# Mutating a nanobody against a Nocardia DUF4440 protein

The target is a DUF4440 domain-containing protein from Nocardia.

Target sequence: MSADEARLLELLDAQTAAWAAGDGVAFAATFTEDADFVSVIGEFVRGRARLAEVMQQGFDGFMKGTRLSSPRETTIRFPAPDVAVLVTNGVCVLRDGANTCRSEDLSIQTRTAVRVNGQWLFTSFQNTRIRSAP

Starting nanobody, numbered sequentially: QVQLVESGGGLVQAGGSLRLSCAASGFTSGIIISGWYRQAPGKQRELVAAIYKDGSIKYADFVEGRFTISRGNAKNTVYLQMNSLSVEDTAVYYCATLLQIGPGYYRLYWGQGTQVTVSS

Structure prediction before any mutation:
């Protein structure tokens, strides 16, 4: 039945929970060892180990006390049995106890997940800031 | 269009009970997961309970046996029975449904939320 879909939603929830806890290792554990992570500012981070370090530095500094919003929309597509593509739209980093995103902070995110040895993990992440068309 | 509408929230004294309902419309089949999430001010939205297409159920650890998720006979209504409520349960509760909208293609829908406030 929906075991794969449920596991992917749980993986996404684990990632946002790790962010809220400020836990770089837990955040990076949602990714494969060789994953590619691209931030909203175009920072390219290769590999789980480096991602854990980068995220922890952020959680100890400028991302301290922040949370990820719930996305307005989430879709899951399986282009192959062991590959999934997730899109989360209408997300932001929430600061200072805020519960809603400011429109200028909204992003759309794409993740690719793979199933290896019965376990789903993200192998790529790309974050794009939503901007008004010129 | 797909709509999820929550009801049953309100003010209740600690130790009390509430029953939340979620009515879904705009589709006839395709439900993969139905669930309840909650979000307290300044906190992360968190899973409370989920019921899967095969009838299996998952509860968050903090539920501690106090809440029960169930499905209505028509399967387009989902309930959350909340007993032994405490102030820590104060939050907006959201219904969520993962719906299959095409072959290998799924979308997660949310309701607008219903407020639960537990007073001491």
């Amino acid at each position: 039945m929906s075991a794969d879909e449920a596991r992917l939603l749980e993986l996404l929830d684990a990632q946002t929970a790790a962010w809220a806890a400020g836990d770089g290792v837990a955040f990076a554990a949602t990714f494969t060892e060789d994953a590619d992570f691209v931030s909203v500012i175009g920072e390219f981070v290769r590999g789980r180990a480096r991602l854990a370090e980068v995220m922890q530095q952020g959680f100890d500094g400028f991302m301290k006390g922040t949370r990820l919003s719930s996305p307005r929309e989430t879709t899951i597509r399986f282009p192959a049995p062991d590959v999934a593509v997730l899109v989360t739209n209408g997300v932001c980093v929430l600061r200072d106890g805020a519960n809603t995103c400011r429109s200028e902070d909204l992003s759309i995110q794409t993740r690719t997940a793979v199933r290896v040895n019965g376990q789903w993990l993200f192998t790529s992440f790309q974050n794009t800031r939503i901007r008004s068309a010129p | 269009q797909v709509q999820l509408v929550e009801s049953g929230g309100g003010l209740v004294q600690a130790g009390g009970s509430l029953r939340l309902s979620c009515a879904a419309s705009g589709f006839t089949s395709g439900i993969i997961i139905s669930g309840w999430y909650r979000q307290a001010p300044g906190k992360q939205r968190e899973l409370v309970a989920a019921i899967y297409k095969d009838g299996s159920i998952k509860y968050a650890d903090f539920v501690e046996g106090r809440f029960t998720i169930s499905r209505g006979n028509a399967k387009n209504t989902v309930y959350l029975q909340m007993n032994s409520l405490s102030v820590e349960d104060t939050a907006v509760y959201y219904c969520a449904t993962l719906l299959q909208i095409g072959p290998g293609y799924y979308r997660l829908y949310w309701g607008q939320g219903t407020q639960v406030t537990v007073s001491s």

Nothing here has been measured: all structures and effects on binding are computed predictions.

## 1. Tyrosine 105 to isoleucine

Mutating the binder's tyrosine 105 to isoleucine, in CDR3, probably makes little difference to binding. Tyrosine lies against the target's Thr75 and Arg77, while isoleucine reaches only Arg77. The binder's Arg107 gains a hydrogen bond to Thr75, which may compensate. Tyr105 stays.

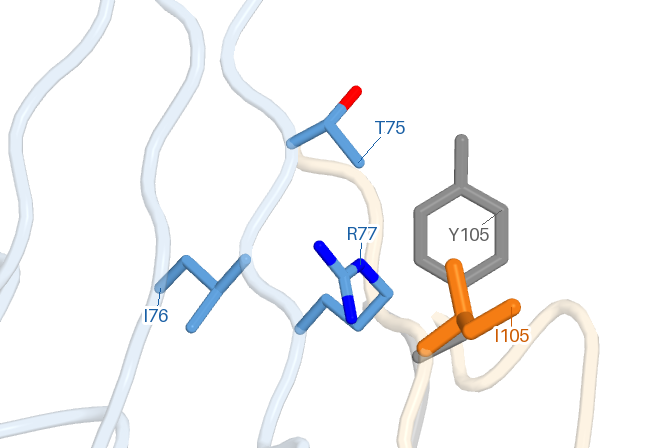
Tyrosine 105 (gray) to isoleucine (orange), with the target's Thr75, Ile76 and Arg77 in blue. Throughout, dashed lines are the polar contacts of just the one model drawn; the text goes by what most predictions agree on, which may be fewer bonds.

## 2. Isoleucine 32 to histidine

After mutation of isoleucine 32 to histidine in CDR1, the binder is predicted to hold the target about as tightly as before. Isoleucine touches the target's Ser2, whereas histidine meets Glu5 and hydrogen-bonds to it. The new polar contact brings no clear benefit, and Ile32 stays.

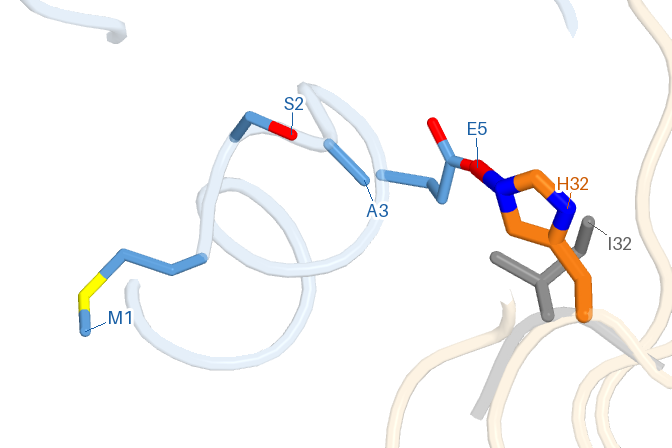
Isoleucine 32 to histidine, with the target's Met1, Ser2, Ala3 and Glu5.

## 3. Leucine 98 to proline

In the leucine 98 to proline variant, predicted recognition of the target is far poorer. This CDR3 leucine rests against Glu5 on the target's helix, and with proline no reliable binding arrangement emerges. Proline restricts the backbone and lacks an amide hydrogen, so it may distort the base of the loop. Leu98 stays.

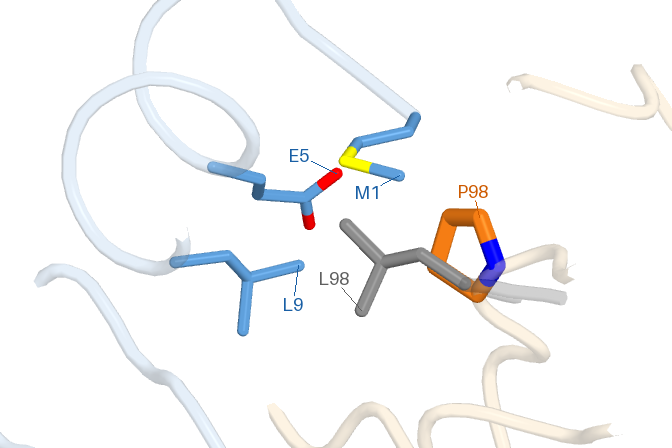
Leucine 98 to proline, with the target's Met1, Glu5 and Leu9.

## 4. Lysine 58 to histidine

Against the best design so far, lysine 58 to histidine in CDR2 sharply lowers predicted affinity. Lysine forms a salt bridge with the target's Glu10. The variant cannot be placed with confidence, but histidine, shorter and mostly uncharged at neutral pH, is likely a poor partner for that glutamate. Lys58 stays.

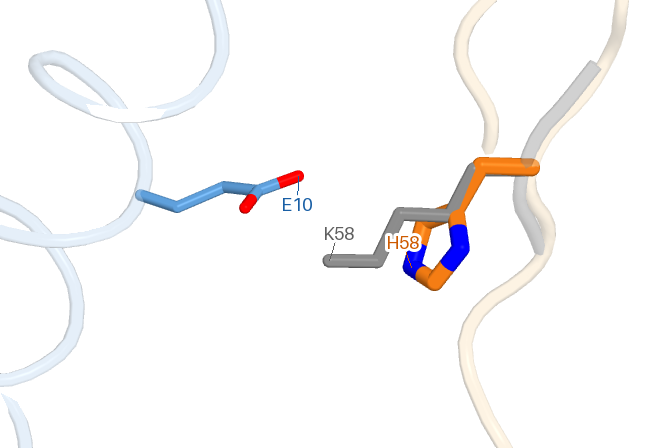
Lysine 58 to histidine, overlaid on the earlier design's pose, with the target's Glu10.

## 5. Glycine 104 to asparagine

Glycine 104 to asparagine, in CDR3, is predicted to enhance affinity. Both residues form a backbone hydrogen bond with the target's Phe78, but asparagine also nestles against that residue. The added contact plausibly explains the gain, and this variant becomes the best design so far.

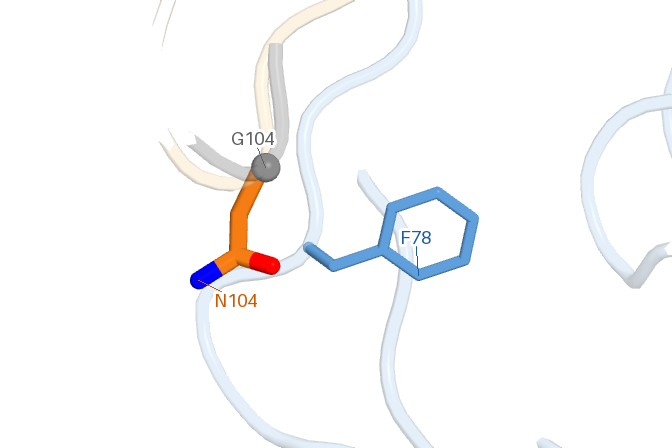
Glycine 104 to asparagine, with the target's Phe78.

## 6. Tyrosine 105 to leucine

The tyrosine 105 to leucine variant is expected to bind about as tightly as the best design so far. Like isoleucine, leucine keeps contact with the target's Arg77 and gives up Thr75, suggesting that an aromatic ring is dispensable here. The mutation is not kept.

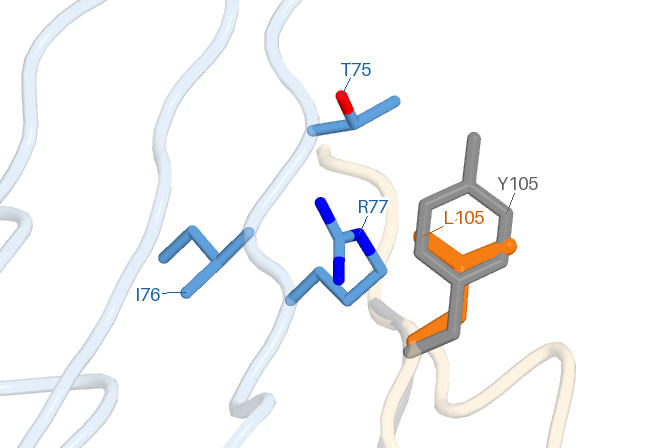
Tyrosine 105 to leucine, with the target's Thr75, Ile76 and Arg77.

## 7. Asparagine 104 to tryptophan

Asparagine 104 to tryptophan probably impairs binding severely. Asparagine sits against the target's Phe78 and bonds to its backbone, whereas the variant's position on the target is too uncertain to assign contacts. The bulky indole may fit this part of CDR3 poorly. Asn104 stays.

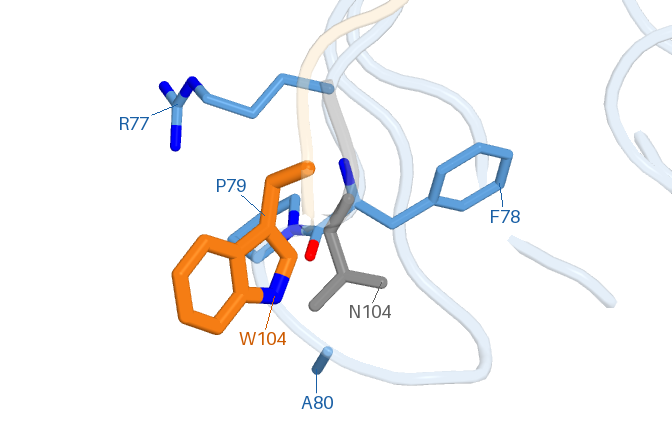
Asparagine 104 to tryptophan, overlaid on the earlier design's pose, with the target's Arg77, Phe78, Pro79 and Ala80.

## 8. Tyrosine 52 to leucine

After mutation of tyrosine 52 to leucine in CDR2, the binder is predicted to grip the target more tightly. Tyrosine touches the target's Ala6, while leucine also reaches Ser2 and Ala3, and the binder's Ile33 gains contact with the target's Glu5. A compact aliphatic side chain may fit these small helical residues better. Leu52 is carried forward with Asn104.

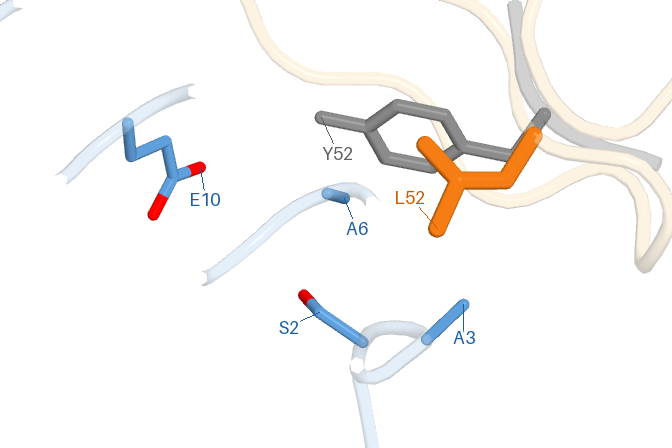
Tyrosine 52 to leucine, with the target's Ser2, Ala3, Ala6 and Glu10.

## 9. Tyrosine 105 to leucine, with Leu52

In the tyrosine 105 to leucine variant of this updated design, predicted recognition is essentially unchanged. Contact with the target's Thr75 again disappears while contact with Arg77 persists. Tyr105 stays.

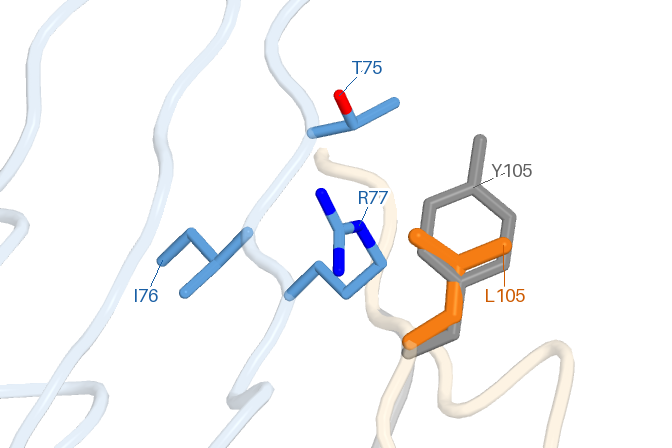
Tyrosine 105 to leucine, with the target's Thr75, Ile76 and Arg77.

## 10. Isoleucine 32 to serine

With the best design so far as the baseline, isoleucine 32 to serine raises predicted affinity. Isoleucine now leans on the target's Glu5, and serine replaces that contact with a hydrogen bond. Elsewhere, the binder's Tyr37 loses a hydrogen bond to the target's Asp13, and the binder's Tyr106 fits less closely against the target's Ile76.

Histidine also bonds to Glu5 in the earlier background, without a gain, so serine's small size may matter alongside its polarity. Ser32 is carried forward.

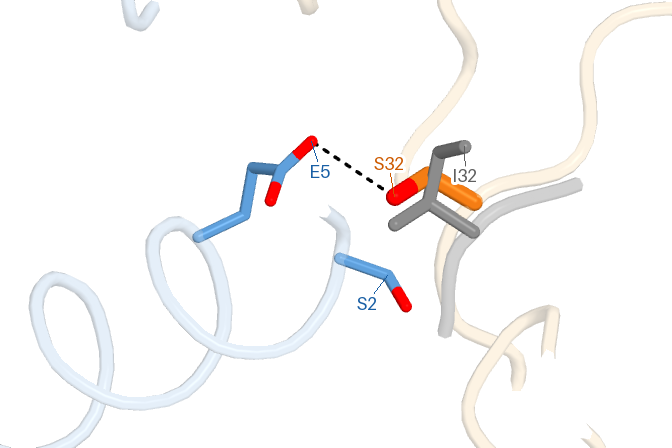
Isoleucine 32 to serine, with the target's Ser2 and Glu5.

## 11. Tyrosine 106 to phenylalanine

Tyrosine 106 to phenylalanine, in CDR3, is predicted to reduce affinity. The ring still lies against the target's Glu5 and Phe78, and the backbone bond to Ile76 survives, but the hydroxyl's bond to Glu5 is gone. The binder's Ser32 and Ile33 also lose their hold on the helix, so the cost may extend beyond the missing hydroxyl. Tyr106 stays.

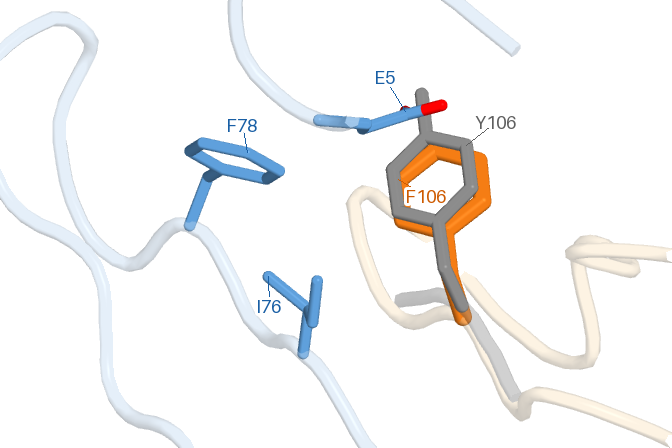
Tyrosine 106 to phenylalanine, with the target's Glu5, Ile76 and Phe78.

## 12. Tyrosine 106 to asparagine

The tyrosine 106 to asparagine variant is expected to bind far less tightly than the best design so far. Asparagine keeps the hydrogen bonds to the target's Glu5 and Ile76 but loses the ring's close fit against Glu5 and Phe78. The binder's Ser32 and Ile33 again lose their contacts. The larger drop than with phenylalanine suggests that the ring itself matters. Tyr106 stays.

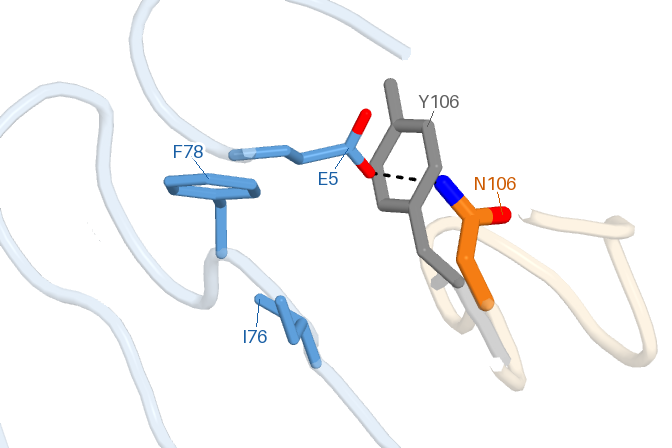
Tyrosine 106 to asparagine, with the target's Glu5, Ile76 and Phe78.

## 13. Tyrosine 105 to phenylalanine

Tyrosine 105 to phenylalanine probably weakens binding. Both rings touch the target's Thr75 and Arg77, so local contacts do not explain why phenylalanine fares worse when leucine and isoleucine are tolerated. Farther away, the binder's Ser32 and Ile33 lose their helix contacts as new ones appear at the target's Met1 and Thr16, a shift that may contribute. Tyr105 stays.

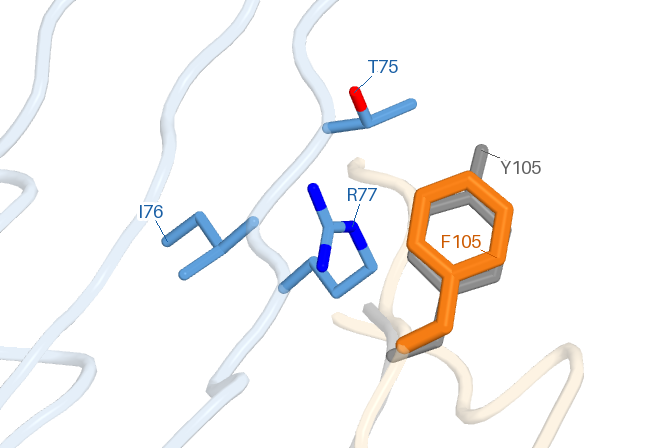
Tyrosine 105 to phenylalanine, with the target's Thr75, Ile76 and Arg77.

## 14. Asparagine 104 to tryptophan, with Ser32 and Leu52

After mutation of asparagine 104 to tryptophan in this background, the binder is predicted to hold the target far more loosely. The backbone bond to the target's Phe78 remains, but tryptophan does not settle against that residue as asparagine does. The contacts of the binder's Ser32 and Ile33 also vanish, consistent with a poorly accommodated side chain. Asn104 stays.

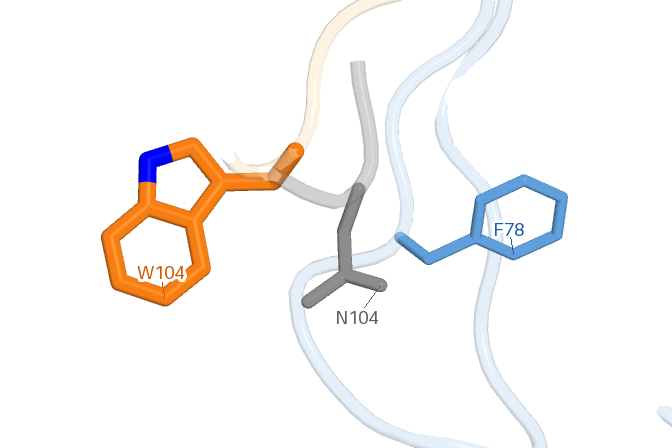
Asparagine 104 to tryptophan, with the target's Phe78.

## 15. Leucine 108 to arginine

In the leucine 108 to arginine variant, predicted recognition is about the same. This CDR3 position keeps its backbone bond to the target's Thr74 and trades nonpolar contact with that residue for a side-chain hydrogen bond. The binder's Tyr106 loses its bond to the target's Glu5, with no evident net cost. Leu108 stays.

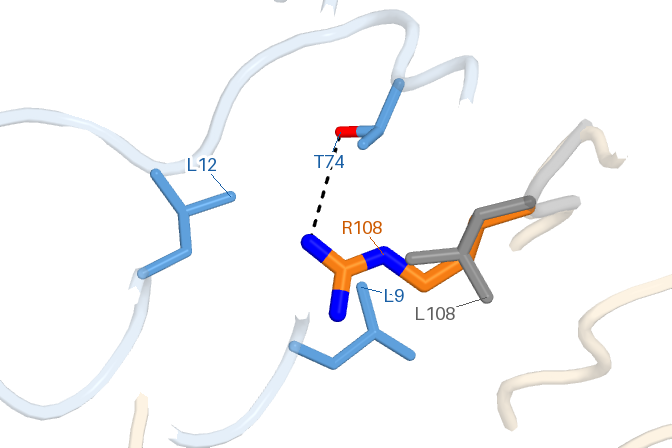
Leucine 108 to arginine, with the target's Leu9, Leu12 and Thr74.

## 16. Tyrosine 106 to methionine

Against the best design so far, tyrosine 106 to methionine greatly lowers predicted affinity. Methionine retains the backbone bond to the target's Ile76 but loses contact with Glu5 and Phe78, and the binder's Ser32 and Ile33 disengage too. A flexible hydrophobic chain appears unable to replace the flat ring. Tyr106 stays.

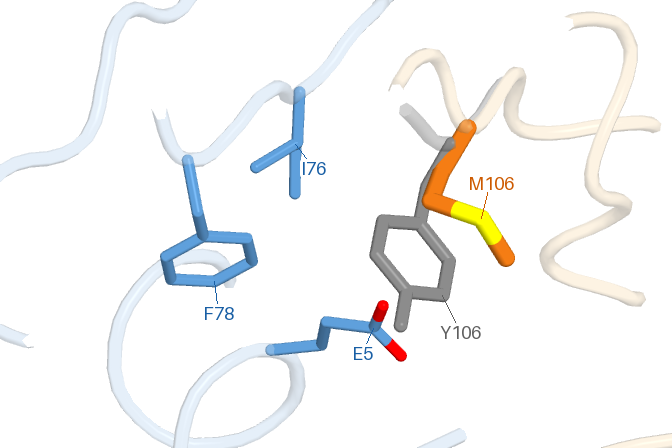
Tyrosine 106 to methionine, with the target's Glu5, Ile76 and Phe78.

## What this target wants from a binder

The best design overall combines isoleucine 32 to serine, tyrosine 52 to leucine and glycine 104 to asparagine. It is predicted to bind far better than the starting nanobody, with a confidently modelled interface.

Final sequence: QVQLVESGGGLVQAGGSLRLSCAASGFTSGISISGWYRQAPGKQRELVAAILKDGSIKYADFVEGRFTISRGNAKNTVYLQMNSLSVEDTAVYYCATLLQIGPNYYRLYWGQGTQVTVSS

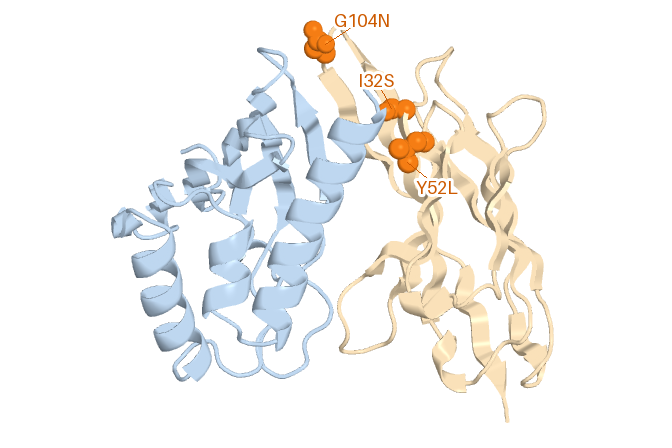
The final complex, with the target pale blue, the binder pale orange and the mutated side chains as orange spheres.

The predictions favor a CDR3 whose backbone at positions 104, 106 and 108 pairs with the target's Phe78, Ile76 and Thr74, along a strand and the adjoining loop. Binder position 106 does best with tyrosine, whose ring spans the target's Glu5 and Phe78, and position 104 with the modestly sized asparagine. Position 105 accepts tyrosine, leucine or isoleucine, and position 108 leucine or arginine.

Along the target's helix, they favor small, polar Ser32 facing Glu5, aliphatic Leu52 over Ser2, Ala3 and Ala6, Leu98 beside Glu5, and positively charged Lys58 opposite Glu10. The binder's Ile33, Arg107 and framework residues 42 to 45 also meet the target, but their preferences are untested.

The predictions argue most strongly against histidine at 58, proline at 98, tryptophan at 104 and loss of the ring at 106, and also against phenylalanine at 105 or 106.